Interviewer: What is the target?

Designer: A HEAT repeat domain-containing protein from Ignavibacteria, possibly just one domain of it.

Interviewer: And the site?

Designer: A mostly helical surface, with leucines and alanines bordered by tyrosines and charged residues.

Interviewer: The target sequence is: MRAANITKQLTKTLVFTLVLVLLTGSISNGQTASAELKKHKRMIENLIIGIQSPNEGVKRECIYYAGKYEFTETVDVLIDVLKNEKNSKNRALIALALYRIGDEKGIQAVYDAASTESDAKVKRTYSAIVAEYKAAKAIAANE

The starting 64-residue minibinder is: NESARKALIDVIFKLYYINFDSDDDDDDFDPDKEIEKMKKAAKEAGMPDDEVDSLLRLFRSLFV

Here is the predicted structure of the unmutated complex.
């Protein structure tokens, strides 16, 4: 976990920082609303492509950013990839992204996936996500 | 509250992503220590115990 792990962390940090600068730095420099809208749409298009990438690193990174920034436009592709994903850890990551976005269609897909999930740990994660979502909605309704 | 809940979900999501490839022997990530940090932060933010327990169940399902 020394020099090699530090290099992996620096690489992830660099990509993450570049995405953040593209998302936020341009706004602070007085770019027009139209230019920011086009940049936003290009990023969503790129994320949709990356979520379907055969490169595991690109796929994971795009799943993470789709969830972190709550891009509702990525929910359909996240659901499609979830249904066909063979790697149990990837399934949990996709479910977390859908949960972070918070779109009801995505949460329903996680609920539906739980009934047929063969990996006990992933099944518990799906169930925990659905339970937390329901609890959060109940709290919001009472506010 | 909703803001504190979302912040803890972000932490859980980020930790899972950052530690996705934790197959090295020299891993600094300790789930038990992270659980205690999250419990403390959630209670200091005034989150109901039920909500704290629910988020911790999610965390454990991912890391334990």
């Amino acid at each position: 976990m020394r020099a090699a792990n530090i290099t992996k962390q620096l690489t992830k940090t660099l990509v993450f920082t570049l995405v953040l600068v593209l998302l936020t730095g341009s706004i602070s420099n007085g770019q027009t609303a139209s230019a920011e809208l086009k940049k936003h749409k290009r990023m969503i298009e790129n994320l949709i492509i990356g979520i379907q990438s055969p490169n595991e690193g690109v796929k994971r990174e795009c799943i993470y950013y789709a969830g972190k920034y709550e891009f509702t436009e990525t929910v359909d592709v996240l659901i499609d990839v979830l249904k066909n994903e063979k790697n149990s850890k990837n399934r949990a990551l996709i479910a977390l992204a859908l949960y972070r976005i918070g779109d009801e269609k995505g949460i329903q897909a996680v609920y539906d996936a739980a009934s047929t999930e063969s990996d006990a740990k992933v099944k518990r994660t799906y169930s925990a996500i659905v339970a937390e979502y329901k609890a959060a909605k109940a709290i919001a309704a009472n506010e | 509250n909703e803001s504190a809940r979302k912040a803890l979900i972000d932490v859980i999501f980020k930790l899972y992503y950052i530690n996705f490839d934790s197959d090295d022997d020299d891993d600094d990530f300790d789930p038990d220590k992270e659980i205690e940090k999250m419990k403390k932060a959630a209670k200091e933010a005034g989150m109901p115990d039920d909500e704290v327990d629910s988020l911790l169940r999610l965390f454990r399902s991912l890391f334990v």

How should we read the results?

Designer: Every structure and every gain, loss or tie is computed, not measured. Each round builds on the working design, the best so far.

Interviewer: Round one changes the binder with N19L and F20H. N19 grazes target K89, while loop residue F20 lies against R60, K89, N90 and L93.

Designer: It scores level with the start, which we keep. L19 has no lasting contact. H20 loses target L93 but hydrogen-bonds to N90, perhaps an even trade.

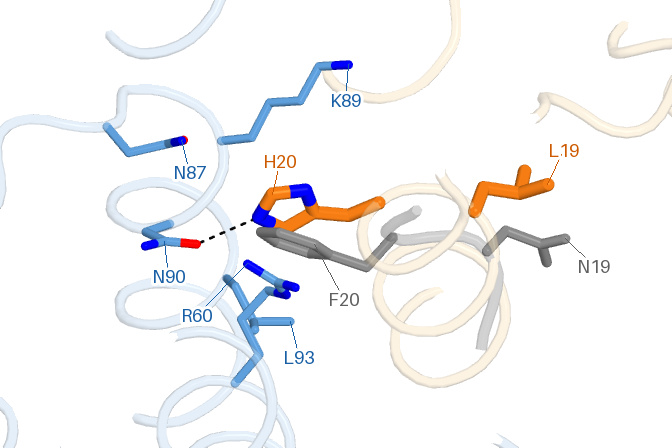
F20H and N19L near target R60, K89, N90 and L93, with old side chains gray, new ones orange and target residues blue. Throughout, dashed lines are the polar contacts of just the one model drawn; the text goes by what most predictions agree on, which may be fewer bonds.

Interviewer: Next is Y16D, in the binder's first helix. Y16 hydrogen-bonds to the target's K89 backbone and covers A92, L93 and L96.

Designer: This scores far below the working design and is dropped. No reliable pose emerges, but a short, charged aspartate probably suits that hydrophobic patch poorly.

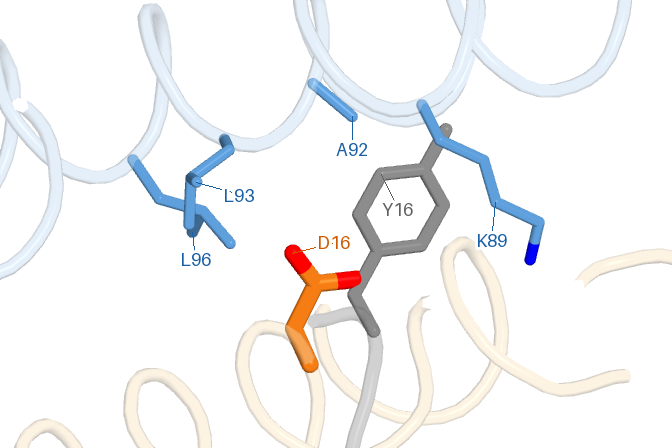
Y16D with target K89, A92, L93 and L96.

Interviewer: What about F20I, replacing the ring against target R60, K89, N90 and L93?

Designer: It is predicted to boost binding and joins the working design. I20 keeps those contacts except N90, and binder Y17 now reaches target L93. A compact, branched side chain may let its neighbors settle closer.

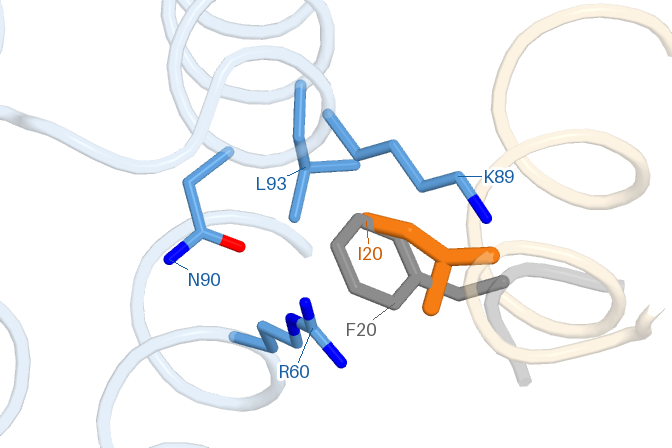
F20I with target R60, K89, N90 and L93.

Interviewer: Now R5S with S61Q. Binder R5 hydrogen-bonds to target Y99 and forms a salt bridge with E132. S61, in the third helix, touches R124 and hydrogen-bonds to T125.

Designer: The modelled interaction holds steady, so neither is adopted. S5 loses contact and Q61 retains only target R124, suggesting those polar bonds are dispensable.

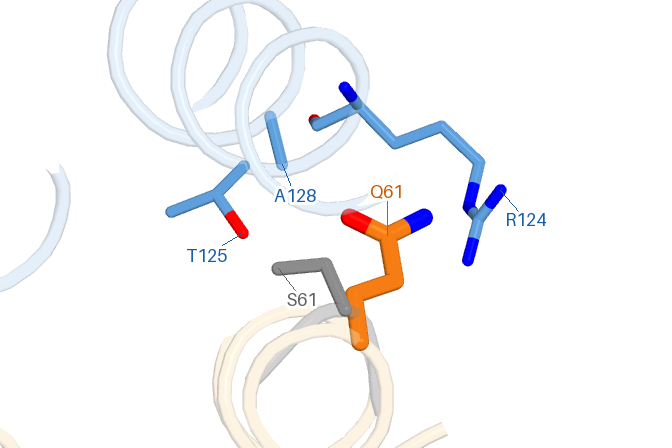
S61Q with target R124, T125 and A128.

Interviewer: And D21S with L62V? Binder D21 pairs with target R60, while L62 rests on L96 and T125 and bonds to K121 through the backbone.

Designer: The modelled interaction gets weaker, and we discard both. S21 gives up the salt bridge, and the shorter V62 no longer reaches target L96. Either loss could be responsible.

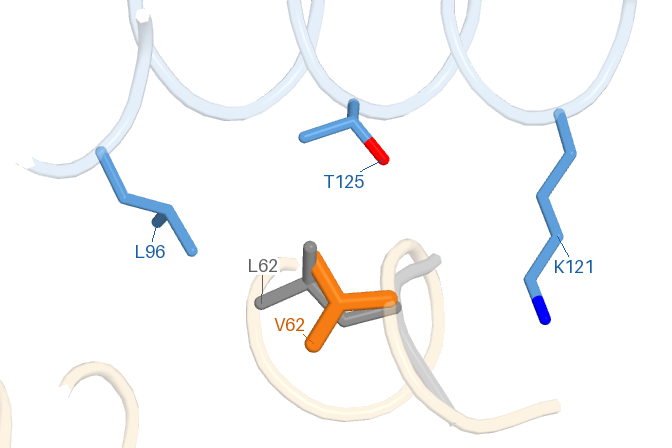
L62V with target L96, K121 and T125, the old binder overlaid on the new pose.

Interviewer: R5E reverses the charge of the binder residue bonded to target Y99 and E132. What happens?

Designer: It scores about the same, and R5 stays. E5 puts a like charge beside target E132, and binder S54 loses its hydrogen bond there. Perhaps solvent softens the repulsion.

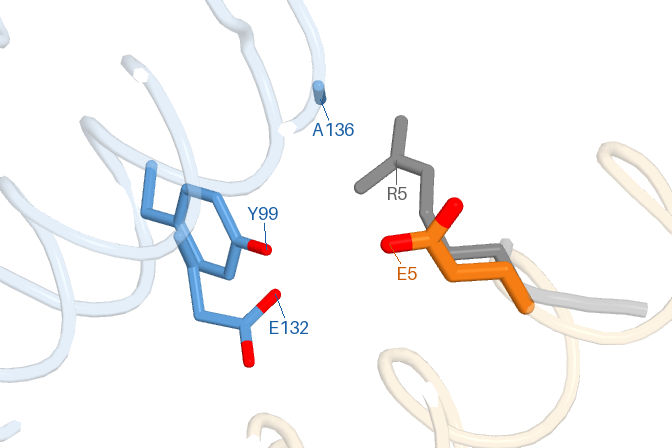
R5E with target Y99, E132 and A136.

Interviewer: Then F13Y, where the binder's ring nestles among target Y64, G67, L93, L96, A97 and R100?

Designer: Predicted binding is essentially unchanged, so F13 remains. Y13 hydrogen-bonds to the target backbone at I63 and Y64 but loses L93. The new bonds may merely repay the cost of taking a hydroxyl out of water.

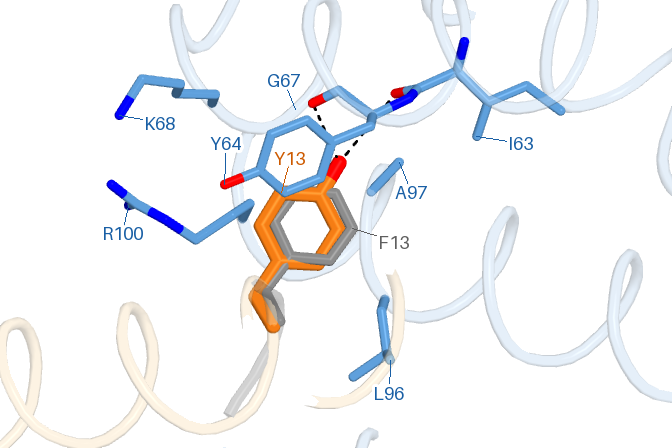
F13Y with target I63, Y64, G67, K68, L96, A97 and R100.

Interviewer: How about K6R? Binder K6 forms a salt bridge with target E70, close to the positive R100.

Designer: The two score alike, and we keep lysine. Arginine preserves both the attraction and the repulsion, which probably explains the tie.

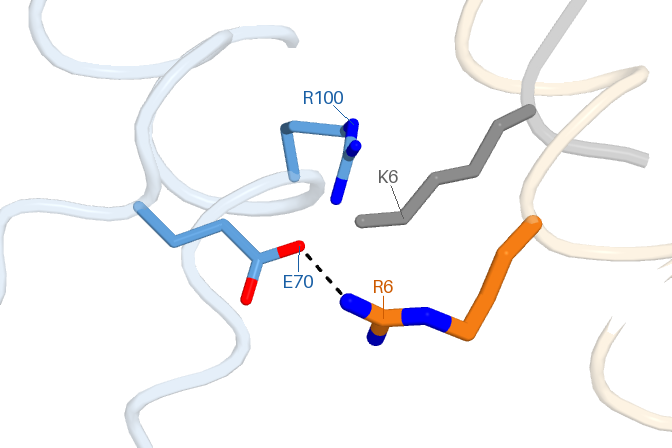
K6R with target E70 and R100.

Interviewer: Next come S61E and F63H. Binder S61 contacts target R124 and T125, and F63 only brushes K121.

Designer: Together they are predicted to diminish binding and are left out. E61 gains a salt bridge to target R124 but leaves T125, while H63 remains marginal. Glutamine lost T125 without penalty, so the charge or the histidine may be responsible.

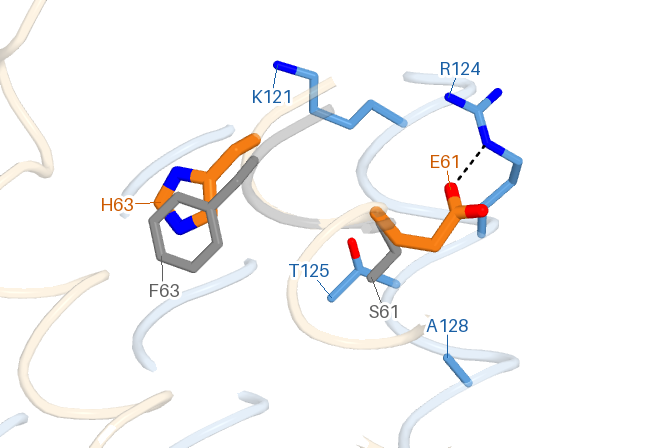
S61E and F63H with target K121, R124, T125 and A128.

Interviewer: What of K14R with L62F? Binder K14 leans on target Y64, and L62 on L96 and T125.

Designer: The modelled interaction gets much weaker, so neither survives. R14 keeps its contact. F62 adds target A92 and I129, but binder L55, L58 and S61 each lose a contact. The bulky ring may push the third helix out of place.

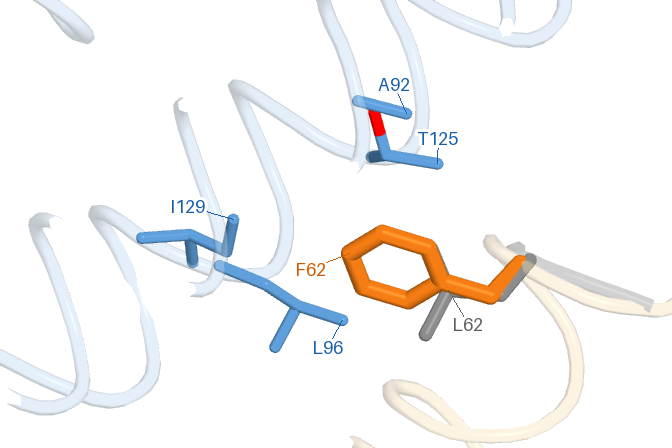
L62F with target A92, L96, T125 and I129, the old binder overlaid on the new pose.

Interviewer: Now S54R and V64Y. Binder S54 hydrogen-bonds to target E132, and the terminal V64 skims K121.

Designer: This pair scores above the working design, and both carry forward. R54 lies along target E132 and A135, and binder R57 now meets A128. The binder's Y64 hardly engages, so arginine's reach is the likelier cause, though it isn't tested alone.

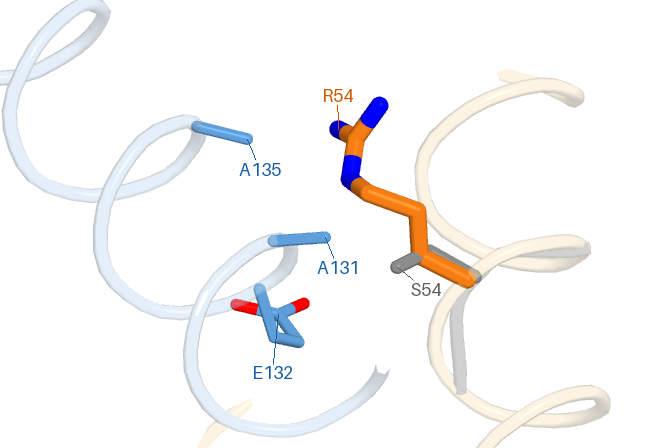
S54R with target A131, E132 and A135, the old binder overlaid on the new pose.

Interviewer: And I18V with N19E, two binder positions without lasting target contact?

Designer: Predicted binding barely moves, and we pass on both. Neither new residue engages the target, which probably explains the tolerance.

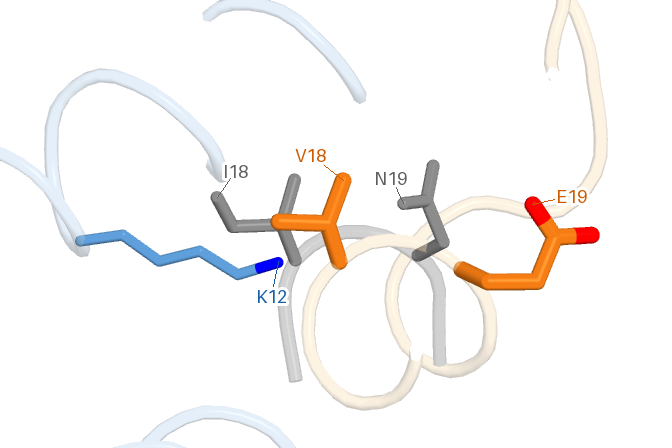
I18V and N19E with target K12.

Interviewer: Then S22K and L58I. Binder S22 is a loop residue with no stable contact, and L58 touches target L96 and A128.

Designer: The modelled interaction gets stronger, and the working design takes both. K22 stays clear of the target. I58 leaves L96 but meets Y99, A128, I129 and E132. Its branching plausibly fits better, although a contribution from K22 can't be excluded.

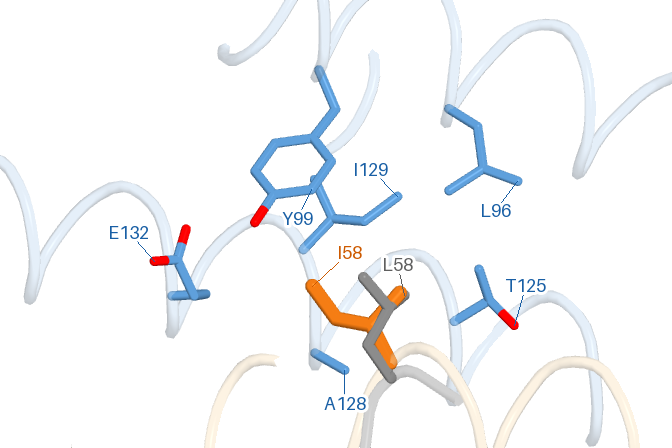
L58I with target L96, Y99, T125, A128, I129 and E132.

Interviewer: What about K14R with Y64F? Binder K14 rests on the target's Y64, while the binder's own Y64 grazes K121 and R124.

Designer: It scores on a par, with the same contacts, and isn't kept. Since R14 is tolerated here, L62F looks like the cause of the earlier large drop.

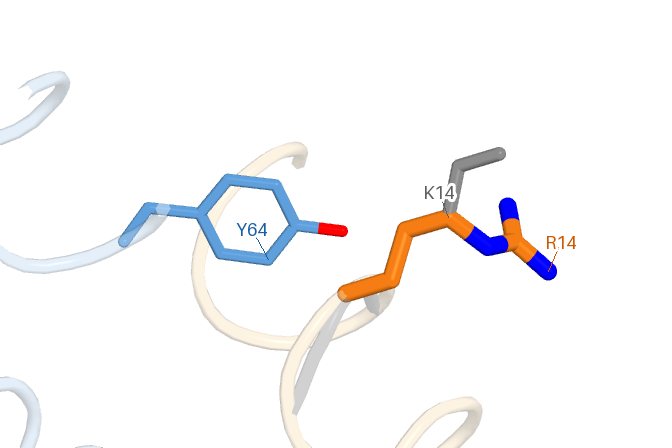
K14R with target Y64.

Interviewer: Next, Y17F and I58R. Binder Y17 covers target R60, E61, Y64 and L93, and I58 sits against Y99, A128, I129 and E132.

Designer: That scores below the working design, which stands. F17 keeps the same partners. R58 forms a salt bridge with target E132 but abandons Y99 and I129, so the lost hydrophobic packing is the likelier explanation.

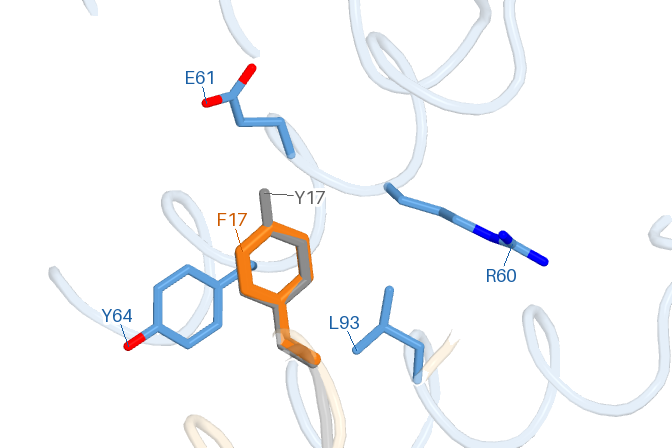
Y17F with target R60, E61, Y64 and L93.

Interviewer: And Y16V with Y64Q? Binder Y16 spans target K89, A92, L93 and L96, while binder Y64 only skims K121 and R124.

Designer: We set these aside, as they are predicted to diminish binding. Q64 stays peripheral, and V16 reaches only target L96, losing the backbone hydrogen bond. Together with the aspartate result, this suggests position 16 needs a large ring.

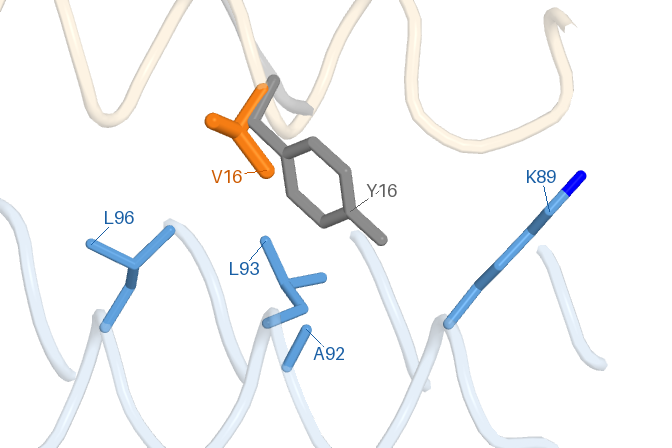
Y16V with target K89, A92, L93 and L96.

Interviewer: Now I20V and S61A. Binder I20 touches target R60, K89 and L93, and S61 touches R124 and hydrogen-bonds to T125.

Designer: The modelled interaction is about as strong, so the working design stays. V20 loses L93 and the backbone bond to K89, while A61 keeps both neighbors without hydrogen bonding. Smaller side chains apparently suffice.

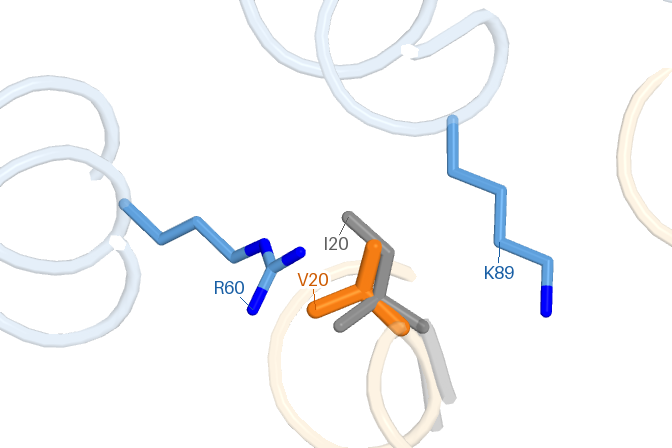
I20V with target R60 and K89, the old binder overlaid on the new pose.

Interviewer: How does D10I fare? Binder D10 lies against target R100 and forms a salt bridge with it.

Designer: It scores much the same, and D10 stays. I10 still touches R100, though that bridge and the one from binder K6 to target E70 disappear. Nonpolar contact with the arginine may compensate.

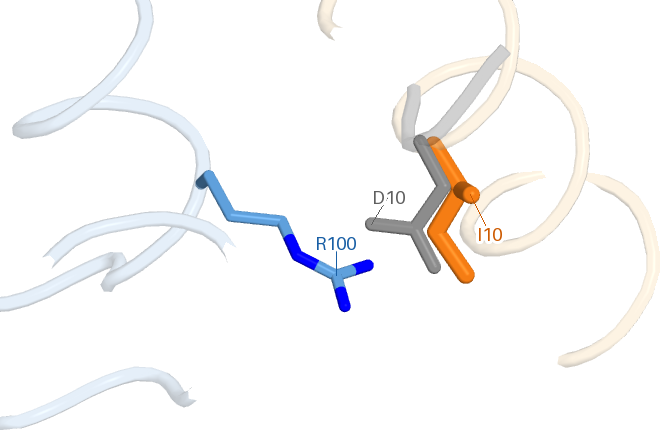
D10I with target R100.

Interviewer: Which design comes out best overall?

Designer: The one carrying F20I, S22K, S54R, L58I and V64Y. It scores far above the start, with a confidently predicted interface.

Its sequence is: NESARKALIDVIFKLYYINIDKDDDDDDFDPDKEIEKMKKAAKEAGMPDDEVDRLLRIFRSLFY

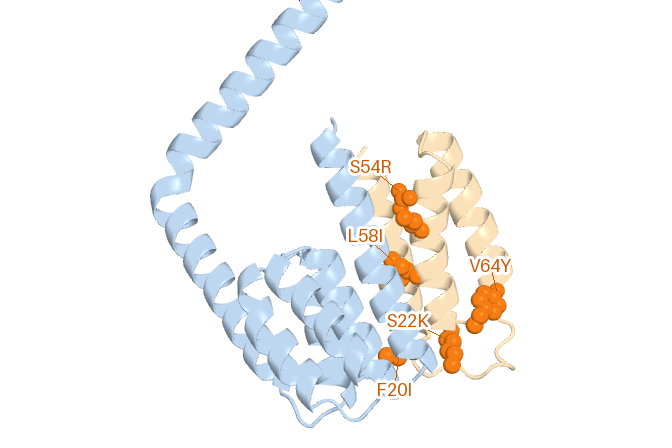
The final complex, with the target pale blue, the binder pale orange and side chains that differ from the start as orange spheres.

Interviewer: So what does this target want from a binder?

Designer: The predictions favor hydrophobic coverage around target L93 and L96, supplied by aromatic rings at binder positions 13, 16 and 17, with tyrosine at 16 also bonding to the target backbone. They prefer a branched aliphatic residue at 20, isoleucine at 58 against target Y99 and I129, and leucine at 62. Arginine at 54, along target E132, looks helpful, though the evidence at 54, 58 and 62 comes from paired changes.

Salt bridges from binder positions 5, 6 and 10 appear dispensable, while the one from 21 may be worth keeping. The predictions argue against a small or acidic residue at 16, shrinking or enlarging 62, and trading packing for a salt bridge at 58 or 61.